Mutational analysis of an antibody Fv directed at a Nudix hydrolase domain

The target was a Nudix hydrolase domain-containing protein from an Opitutae bacterium: MDKPRKRVVSTLLHNEDRFLILERSSLVGSFQGYWSCISGYVEEGEDPLKTALREVTEETRIEAVSLALRSQYGPNFSETEDLVFESYWFLFDSAQSKVEIDWEHNQFAWVKPEEIPKYKMVPWFDELLGRLTRP

The starting antibody Fv, numbered sequentially along each chain, was: VH: EVKLHQSGAELVNPGASVKISCKAPGYSLTIKKAEWVKQRPGHGLEWIGEIILAIGKTNYNEKFKDKATFTADTSSNTAYMQLSSLTSDDSAVYYCAKRSFVYWGQGTTVTVSS VL: DIELTQSPSSMYASLGERVTITCKASQDVRGLFNWFQQKPGKSPKTLIYHAILLADGVPSRFSGSGSGQDYSLIISSLEFEDMGIYYCLQSHSFPYTFGGGTKLELK

The predicted pose of the binder on its target:
Amino acid sequence: MDKPRKRVVSTLLHNEDRFLILERSSLVGSFQGYWSCISGYVEEGEDPLKTALREVTEETRIEAVSLALRSQYGPNFSETEDLVFESYWFLFDSAQSKVEIDWEHNQFAWVKPEEIPKYKMVPWFDELLGRLTRP
Amino acid sequence: EVKLHQSGAELVNPGASVKISCKAPGYSLTIKKAEWVKQRPGHGLEWIGEIILAIGKTNYNEKFKDKATFTADTSSNTAYMQLSSLTSDDSAVYYCAKRSFVYWGQGTTVTVSS
Amino acid sequence: DIELTQSPSSMYASLGERVTITCKASQDVRGLFNWFQQKPGKSPKTLIYHAILLADGVPSRFSGSGSGQDYSLIISSLEFEDMGIYYCLQSHSFPYTFGGGTKLELK
């Protein structure tokens, strides 16, 4: 029997040589207290890129008009005991840096790449960053 | 296209209560946030409020705080709105929506008899 | 409450015509702005969300633009099935509010 599949997007924002990272709250389902970029599930019939744009505005209130796609990676697959995740990764340049977070996150930071090791990052973040920023 | 399914039309007496359900189909993602909207004939649309299902947090339009009560059952992917102390002013079509008002229910007509 | 002033309140237009409907918010709503269509007896159908994003399944003749307080819905070439009432919505500040509607009728 094939495991159920869930499509997910992860979205990294870039502004003035910094990347947006956010601390996951105690109210989310996994990796509580870890830092990551914006993420969300792709609804049945939705396009992953449009999902990524919607999630950015929902979770940060950065306007869609200020975002420009720079790179993308995926799909790539990972598997748990119960599910197969089909992941799509996106990098946007953002003309805006003012962020307003919701209940899914405790705080945020705009960081240079060399500052990232100071944070307790989700395990896949280094690969995400490398794939999205390669020339 | 994802469609939200709402419970059927209600014909009720003044002073009664009704509970409207809003369910996402089994293939759809769990509803994270449900929005509720009222539309009266000849009147515009009014936002009643919202519920964030995972944490049970509600935000009500002040106009409806004493009229509407939101609940949810995440295991059945269903949001509920109860309307209390019904009067003729509550006769309307009521809609639910999710994902930044991208997906809407078909509407539930409530008619309060005079 | 943020007031949305929608213009025009009604209009006639011919098939193939470019139609523009505008909506002005009483304060900056930072693009948290939707457009939807409602036909008689039907539920709302979202056309545009977050000011510029086309909802899935919506024809490409529809587009949205604007920022701050000023937003527009554009139909590049009007089709017969586009008749109905169009509404705007801001979801920036509680309470969320709707425009008064624009009734679009074919000539």
């Amino acid at each position: 029997m094939d495991k159920p599949r869930k499509r997910v997007v992860s979205t990294l924002l870039h502004n003035e040589d910094r990347f947006l990272i956010l601390e996951r709250s105690s109210l989310v389902g996994s990796f509580q207290g870890y830092w990551s970029c914006i993420s969300g599930y792709v609804e049945e019939g939705e396009d992953p890129l449009k999902t990524a744009l919607r999630e950015v505005t929902e979770e940060t209130r950065i306007e869609a008009v200020s975002l420009a796609l720079r790179s993308q990676y995926g799909p790539n697959f990972s598997e748990t005991e119960d599910l197969v995740f089909e992941s799509y990764w996106f990098l946007f340049d953002s003309a805006q840096s003012k962020v307003e977070i919701d209940w899914e996150h405790n705080q945020f930071a705009w960081v240079k790449p060399e500052e990232i090791p100071k944070y307790k990052m989700v395990p896949w973040f280094d690969e995400l960053l490398g794939r999205l920023t390669r020339p | 296209e994802v469609k939200l399914h709402q419970s059927g039309a209600e014909l009720v007496n003044p002073g009664a209560s009704v509970k409207i359900s809003c369910k996402a189909p089994g293939y759809s993602l769990t509803i994270k946030k449900a929005e509720w909207v009222k539309q009266r004939p000849g009147h515009g649309l009014e936002w009643i409020g919202e519920i964030i299902l995972a944490i049970g947090k509600t935000n009500y339009n002040e106009k409806f705080k004493d009229k509407a009560t939101f609940t949810a059952d995440t295991s059945s992917n269903t949001a509920y709105m109860q309307l209390s102390s019904l009067t003729s002013d509550d006769s309307a079509v009521y809609y639910c929506a999710k994902r930044s008002f991208v997906y809407w229910g078909q509407g539930t007509t409530v008619t309060v008899s005079s | 409450d943020i007031e949305l002033t929608q213009s025009p309140s009604s209009m006639y237009a011919s098939l193939g015509e470019r139609v523009t409907i505008t909506c002005k918010a009483s304060q900056d709503v930072r693009g948290l702005f939707n457009w939807f269509q409602q036909k008689p007896g039907k539920s709302p159908k979202t056309l545009i969300y977050h000011a510029i994003l086309l909802a899935d399944g919506v024809p490409s003749r529809f587009s949205g633009s604007g920022s701050g307080q000023d937003y527009s819905l554009i139909i590049s070439s009007l089709e017969f099935e586009d008749m109905g009432i169009y509404y705007c919505l801001q979801s920036h500040s509680f309470p969320y509010t709707f425009g008064g509607g624009t009734k679009l009728e074919l000539k």

All structures and outcomes below were predicted rather than measured, and real binding may differ.

The first design, with the heavy-chain mutation H:A54K, was predicted to be a stronger binder than its parent, the starting Fv. H:Ala54 in CDR-H2 had only grazed Trp103 (target residues carry no prefix, while H: and L: mark the antibody chains). Lysine lay against this tryptophan and hydrogen-bonded to the backbone of Leu27, its long stem and terminal amine apparently suiting a site with both an aromatic ring and accessible backbone. This design became the parent.

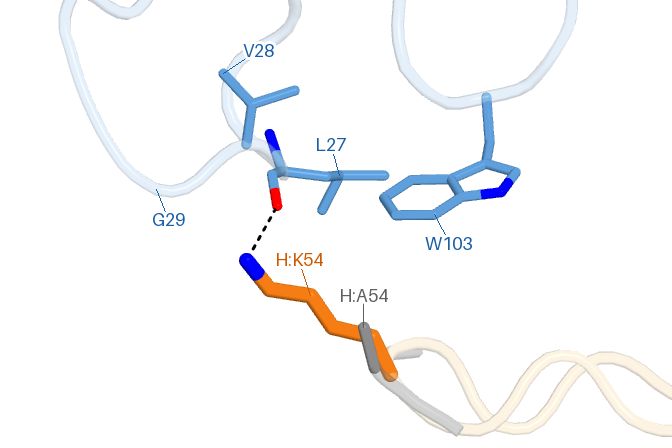
H:A54K near Leu27 and Trp103, with the old side chain in gray, the new one in orange and target residues in blue. Throughout, dashed lines are the polar contacts of just the one model drawn; some don't hold up in repeat predictions, and the text doesn't count them.

With H:L29V added, affinity for the target was expected to rise. Valine kept the contacts of leucine in CDR-H1, resting against Tyr41 and Glu43 and hydrogen-bonding to Glu43 through its backbone. The difference appeared nearby, where H:Lys32 gained salt bridges to Glu55 and Glu59. The shorter side chain may have let the loop settle closer to these acidic residues. The mutation was carried forward.

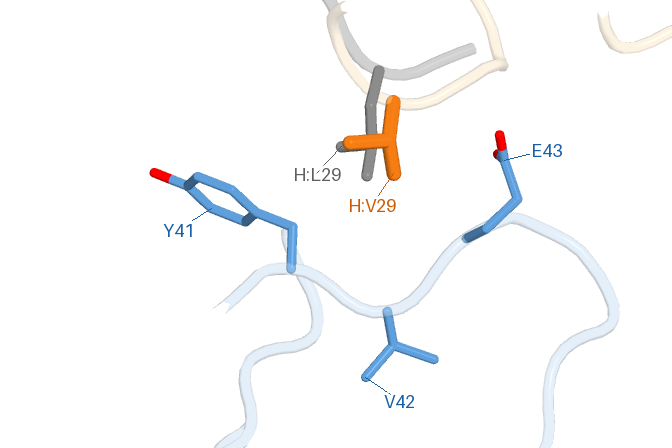
H:L29V beside target residues Tyr41, Val42 and Glu43.

The next mutation was L:A55P, and the predicted result was a steep decline in binding. Both alanine and proline made only marginal contact with Lys50 from CDR-L2, so the local contacts did not explain the loss. Farther away, H:Arg99 gained a salt bridge to Glu43, but H:Val29 and H:Lys54 lost their hydrogen bonds and H:Tyr103 its packing against Glu46. Proline's constrained backbone may have altered how the whole Fv sat. The parent was retained.

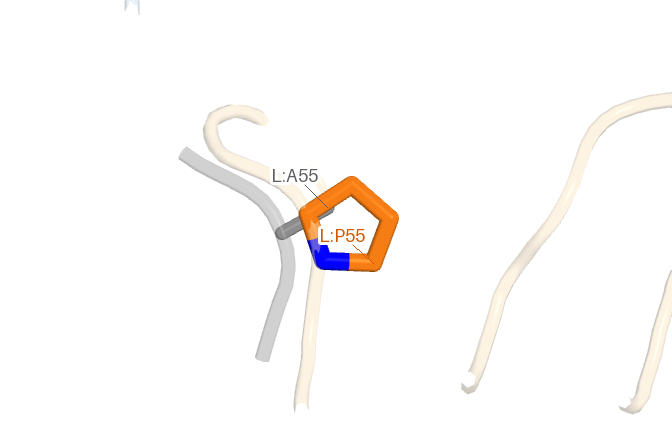
L:A55P, with no target residue near enough to be drawn.

L:L53W destabilized the modelled complex relative to the parent. In CDR-L2, tryptophan covered the same target helix residues as leucine, Leu53 and Ala64, so its bulk found no new partner. Polar contacts formed elsewhere, but packing was lost between H:Arg99 and Glu43 and between H:Tyr103 and Glu46. The large ring perhaps shifted the Fv at the expense of CDR-H3, and it was not kept.

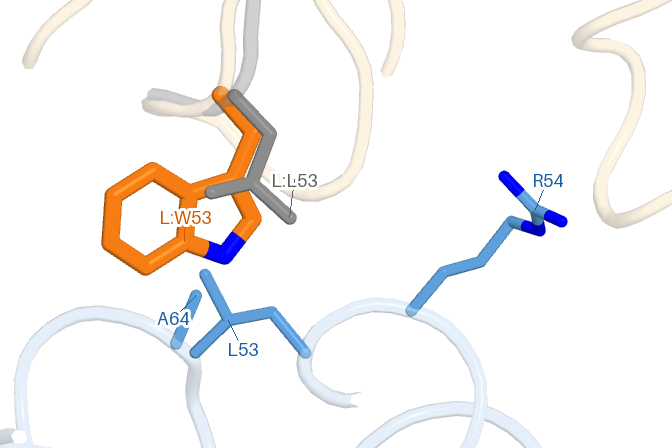
L:L53W with target residues Leu53, Arg54 and Ala64.

The design combining H:V29F, H:I52V, L:G31S and L:L32E underperformed the parent in predicted binding. L:Ser31 gained a hydrogen bond to Glu63, L:Glu32 exchanged contact with Thr57 for a salt bridge to Arg61, and H:Val52 stayed against Trp103. However, H:Phe29 lost both the Tyr41 contact and the backbone bond to Glu43, while H:Ser28 and H:Arg99 lost hydrogen bonds to the same stretch. Crowding by phenylalanine would fit the earlier preference for valine over leucine, although its effect was not isolated. None of these mutations was kept.

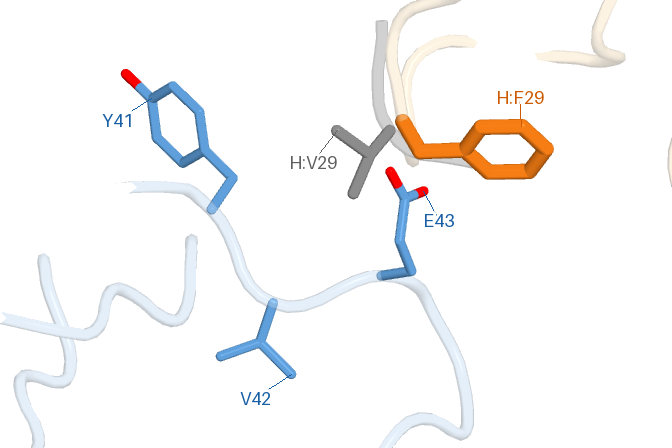
H:V29F beside target residues Tyr41, Val42 and Glu43.

The Fv with H:R99D was predicted to be a far weaker binder than the parent. H:Arg99 in CDR-H3 had bonded to the Tyr41 backbone, lain against Glu43 and Arg54, and formed a salt bridge with Glu46. Aspartate did none of this and placed a negative charge near Glu43, which also lost its hydrogen bonds to CDR-H1. Despite the nearby positive charge of Arg54, this largely acidic site appeared to favor a long, basic side chain, and arginine was retained.

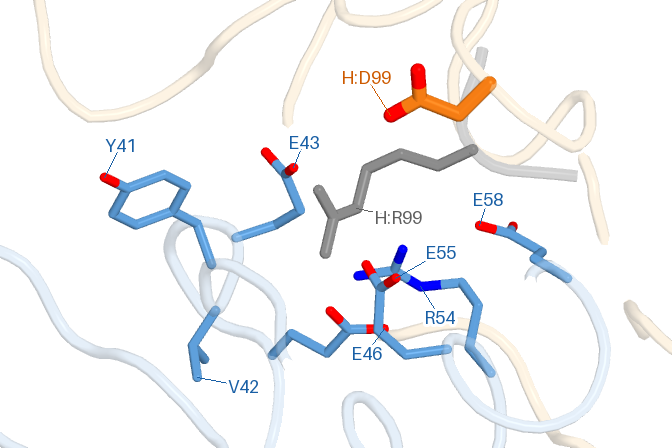
H:R99D among target residues including Tyr41, Glu43, Glu46 and Arg54.

When the Fv carried H:S100T, H:Y103F, L:G31N and L:L32I, its affinity was expected to fall sharply. It could not be placed reliably on the target, so no new contacts could be read. In the parent, H:Ser100 hydrogen-bonded to Glu58 and H:Tyr103 to Glu46, while L:Gly31 skirted Glu63 and L:Leu32 rested on Thr57. Removing the tyrosine hydroxyl or adding a branch at H:Ser100 could have disturbed the bonds to the glutamates, but the cause remained unresolved. The parent was unchanged.

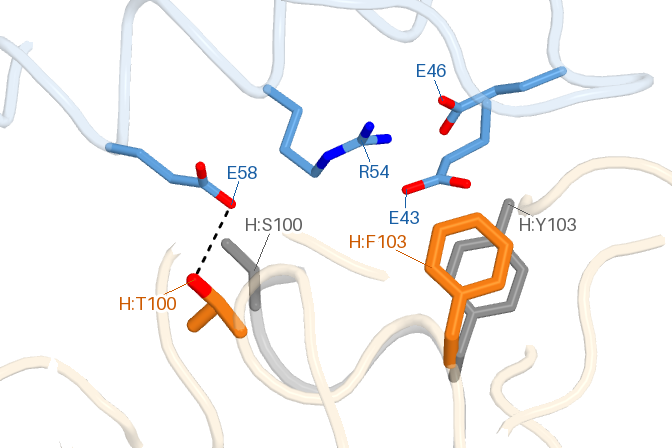
H:Y103F and H:S100T with target residues Glu43, Glu46, Arg54 and Glu58.

The mutations H:K54V, L:I52E, L:D56K and L:H92Y were made together, and the computed result was a large decline in binding. The arrangement of the complex was again uncertain, leaving only the parent's contacts as a guide. There, L:Asp56 formed a salt bridge with Lys50, which a lysine would probably repel, and L:Ile52 covered Ala64 and Val65, a nonpolar patch ill suited to glutamate. The side chains bonding to Leu27 and Arg61 were also replaced. No single mutation could be blamed, and all were dropped.

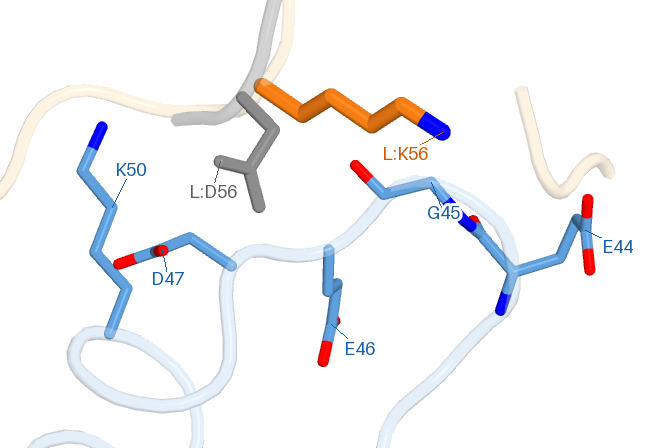
L:D56K laid onto the parent's pose, near target residues Glu46, Asp47 and Lys50.

H:I55E made the predicted complex less stable than that of the parent. Isoleucine in CDR-H2 had contacted both Leu27 and Trp103, whereas glutamate reached only Leu27, and neighboring H:Lys54 also lost its packing against the tryptophan. A carboxylate seemed a poor replacement for hydrocarbon on this patch, even with a new salt bridge between H:Arg99 and Glu55. Isoleucine stayed.

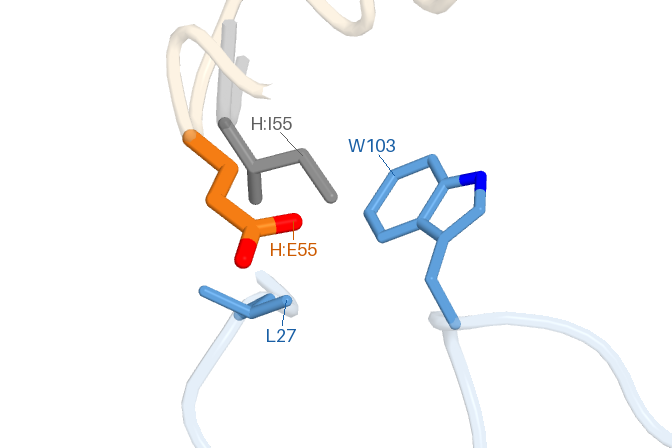
H:I55E beside target residues Leu27 and Trp103.

The design bearing H:I55D, H:R99M, H:Y103F and L:L54I fell far short of the parent in modelled binding. H:Met99 lay against Glu43, Glu46 and Arg54 but lacked arginine's hydrogen bond and salt bridge. H:Phe103 no longer engaged Glu43 or Glu46, and H:Asp55 left Trp103 and scarcely reached Leu27. L:Ile54 preserved the bond to Lys50, which was made through the antibody backbone. The result suggested that nonpolar contact alone served the glutamates poorly, though the loss at Trp103 may also have counted. The design was set aside.

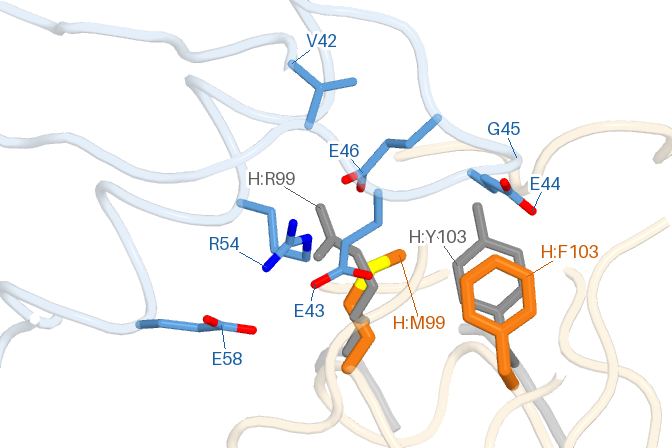
H:R99M and H:Y103F with target residues including Glu43, Glu46 and Arg54.

The Fv with H:A34V, H:K54V, L:F33L and L:H92S was predicted to bind comparably to the parent. H:Val34 and L:Leu33, like the residues they replaced, had no consistent contact with the target. H:Val54 kept the Trp103 contact without the bond to Leu27, and L:Ser92 gave up the hydrogen bonds to Arg61. Unless the other mutations compensated, these bonds were dispensable, and the earlier benefit of H:Lys54 may have owed much to covering Trp103. The parent was retained.

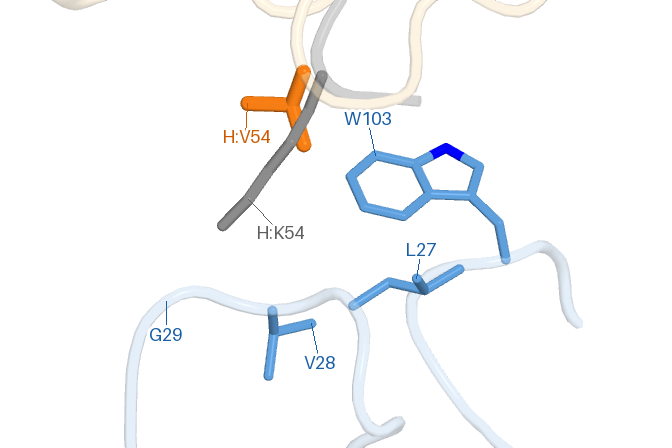
H:K54V near target residues Leu27, Val28, Gly29 and Trp103.

With H:S28R, affinity was expected to fall below that of the parent. Serine in CDR-H1 had hydrogen-bonded to Glu43, whereas arginine only brushed Arg5. Adjacent H:Val29 lost its Tyr41 contact and backbone bond to Glu43, and H:Lys32 its bridge to Glu55, although H:Arg99 gained bridges to both glutamates. A small, well-placed hydroxyl apparently served this acidic loop better than extra positive charge, and serine was kept.

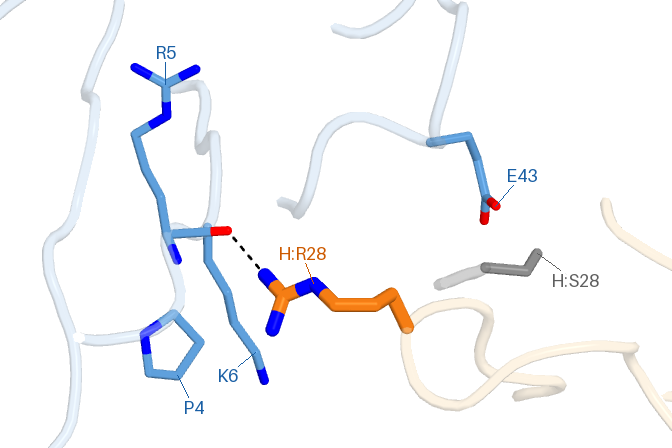
H:S28R with target residues Pro4, Arg5, Lys6 and Glu43.

Another design introduced H:I52D, H:Y103R, L:L32E and L:S91R, and predicted binding declined. H:Asp52 stayed against Trp103 and added a hydrogen bond to it, while L:Glu32 again traded Thr57 for a salt bridge to Arg61. Neither new arginine found a firm partner: L:Arg91 made no lasting contact, and H:Arg103 only skimmed Glu43 and Glu44, forfeiting tyrosine's hold on Glu46. CDR-H1 also lost its hydrogen bonds to Glu43. These losses plausibly outweighed the gains, and the parent stood.

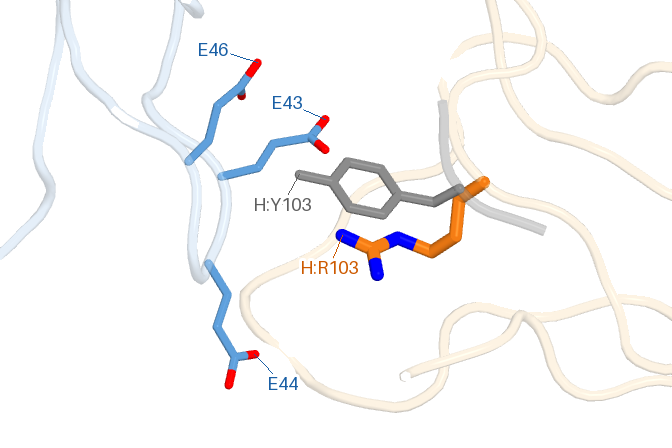
H:Y103R near target residues Glu43, Glu44 and Glu46.

Together, H:V29M, L:R30H, L:H50N and L:L54Y greatly destabilized the modelled complex. H:Met29 kept only a glancing contact with Glu43, H:Ser28 lost its hydrogen bond, and H:Lys32 lost the bridges to Glu55 and Glu59 that had arrived with valine. L:His30 bonded to Glu63 but lacked arginine's bridge to Glu100, and L:Asn50 retained Thr57 but not Arg54. L:Tyr54 maintained the backbone bond to Lys50. Disruption of CDR-H1 was a likely contributor, inseparable here from the light-chain losses, and nothing was carried forward.

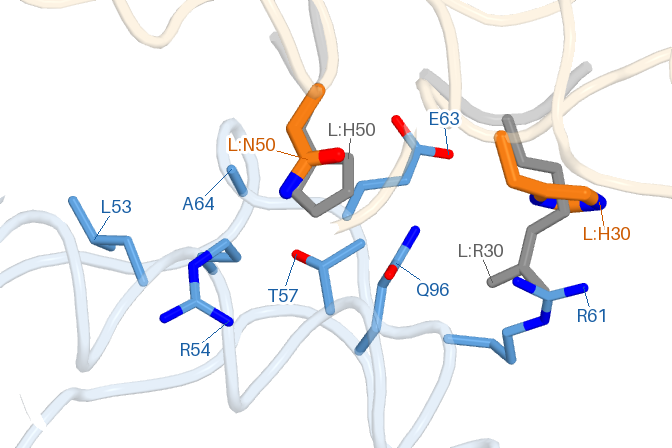
L:R30H and L:H50N with target residues including Arg54, Thr57, Arg61 and Glu63.

The design with H:V102L, L:L32F, L:L53T and L:H92W outperformed the parent in predicted binding. L:Phe32 in CDR-L1 kept Thr57 and also reached Arg61. L:Trp92 in CDR-L3 retained the backbone bond to Arg61 and replaced histidine's side-chain bond with packing. Aromatic rings pair well with arginine's flat, charged group, which offered a plausible explanation. However, L:Thr53 also moved from Leu53 and Ala64 to Lys50, and L:His50 gained a hydrogen bond to Glu58, while H:Leu102 remained peripheral. The credit could not be divided, and the whole set passed into the new parent.

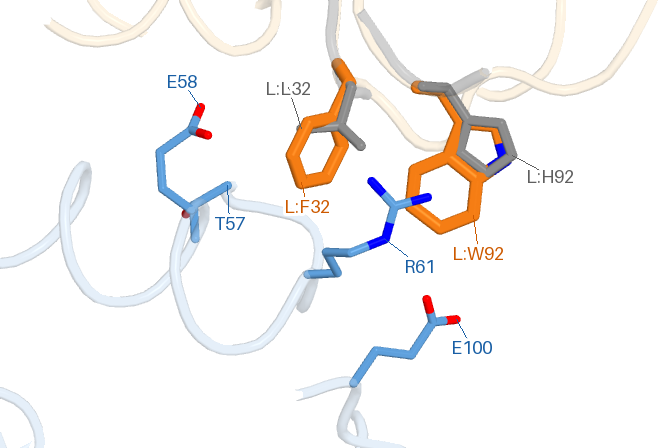
L:L32F and L:H92W with target residues Thr57, Glu58, Arg61 and Glu100.

The Fv with H:Y27H, H:S28T, L:I52L and L:T53V was predicted to be a weaker binder than this new parent. H:His27 lost tyrosine's faint contact with Glu43, and H:Thr28 did not reproduce serine's hydrogen bond despite having a hydroxyl. L:Leu52 held Val65 but not Ala64, while L:Val53 stayed against Lys50. Even conservative changes of shape thus seemed able to spoil the fit, and these were not adopted.

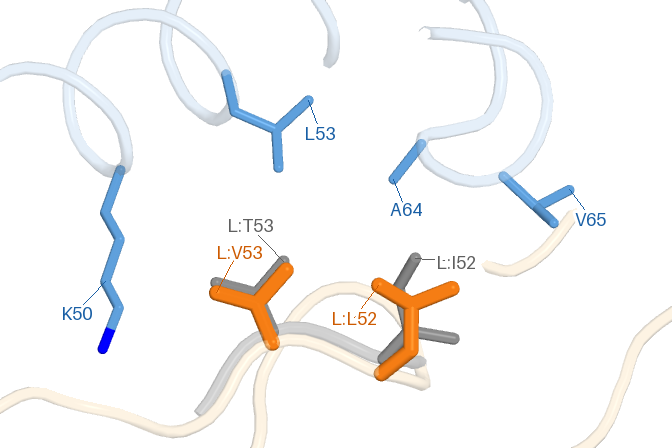
L:I52L and L:T53V with target residues Lys50, Leu53, Ala64 and Val65.

The best design overall carried H:L29V, H:A54K, H:V102L, L:L32F, L:L53T and L:H92W. It was predicted to bind far better than the starting Fv, with a confidently modelled interface, and its sequence was: VH: EVKLHQSGAELVNPGASVKISCKAPGYSVTIKKAEWVKQRPGHGLEWIGEIILKIGKTNYNEKFKDKATFTADTSSNTAYMQLSSLTSDDSAVYYCAKRSFLYWGQGTTVTVSS VL: DIELTQSPSSMYASLGERVTITCKASQDVRGFFNWFQQKPGKSPKTLIYHAITLADGVPSRFSGSGSGQDYSLIISSLEFEDMGIYYCLQSWSFPYTFGGGTKLELK

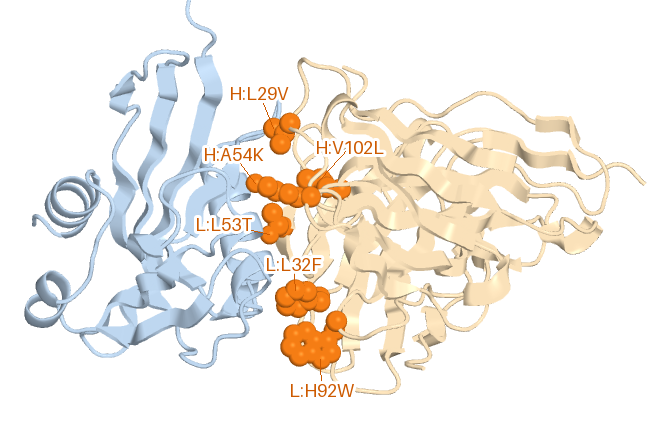
The final complex, with the target in pale blue, the Fv in pale orange and side chains differing from the start as orange spheres.

Taken together, the predictions favored a heavy chain that met the target's glutamates with well-placed donors and positive charges. H:Ser28, the backbone of a compact H:Val29, and H:Lys98 held Glu43; H:Arg99 and H:Tyr103 engaged Glu46; H:Ser100 bonded to Glu58; and H:Lys32 bridged Glu55, Glu59 and Glu104. Trp103 was best served by hydrocarbon from H:Ile52, H:Ile55 and the stem of H:Lys54. In the light chain, the favored arrangement placed aromatic L:Phe32 and L:Trp92 against Arg61, nonpolar L:Ile52 on Ala64 and Val65, and acidic L:Asp56 opposite Lys50.

The predictions disfavored acidic replacements for H:Arg99 or H:Ile55, arginine for H:Ser28, proline for L:Ala55 and tryptophan at light-chain position 53. Larger residues in place of H:Val29 also fared poorly, as did every design replacing H:Tyr103, although the latter all carried other mutations. Above all, the predictions favored preserving the CDR-H1 hydrogen bonds to Glu43, since new salt bridges elsewhere did not rescue any design that lost them.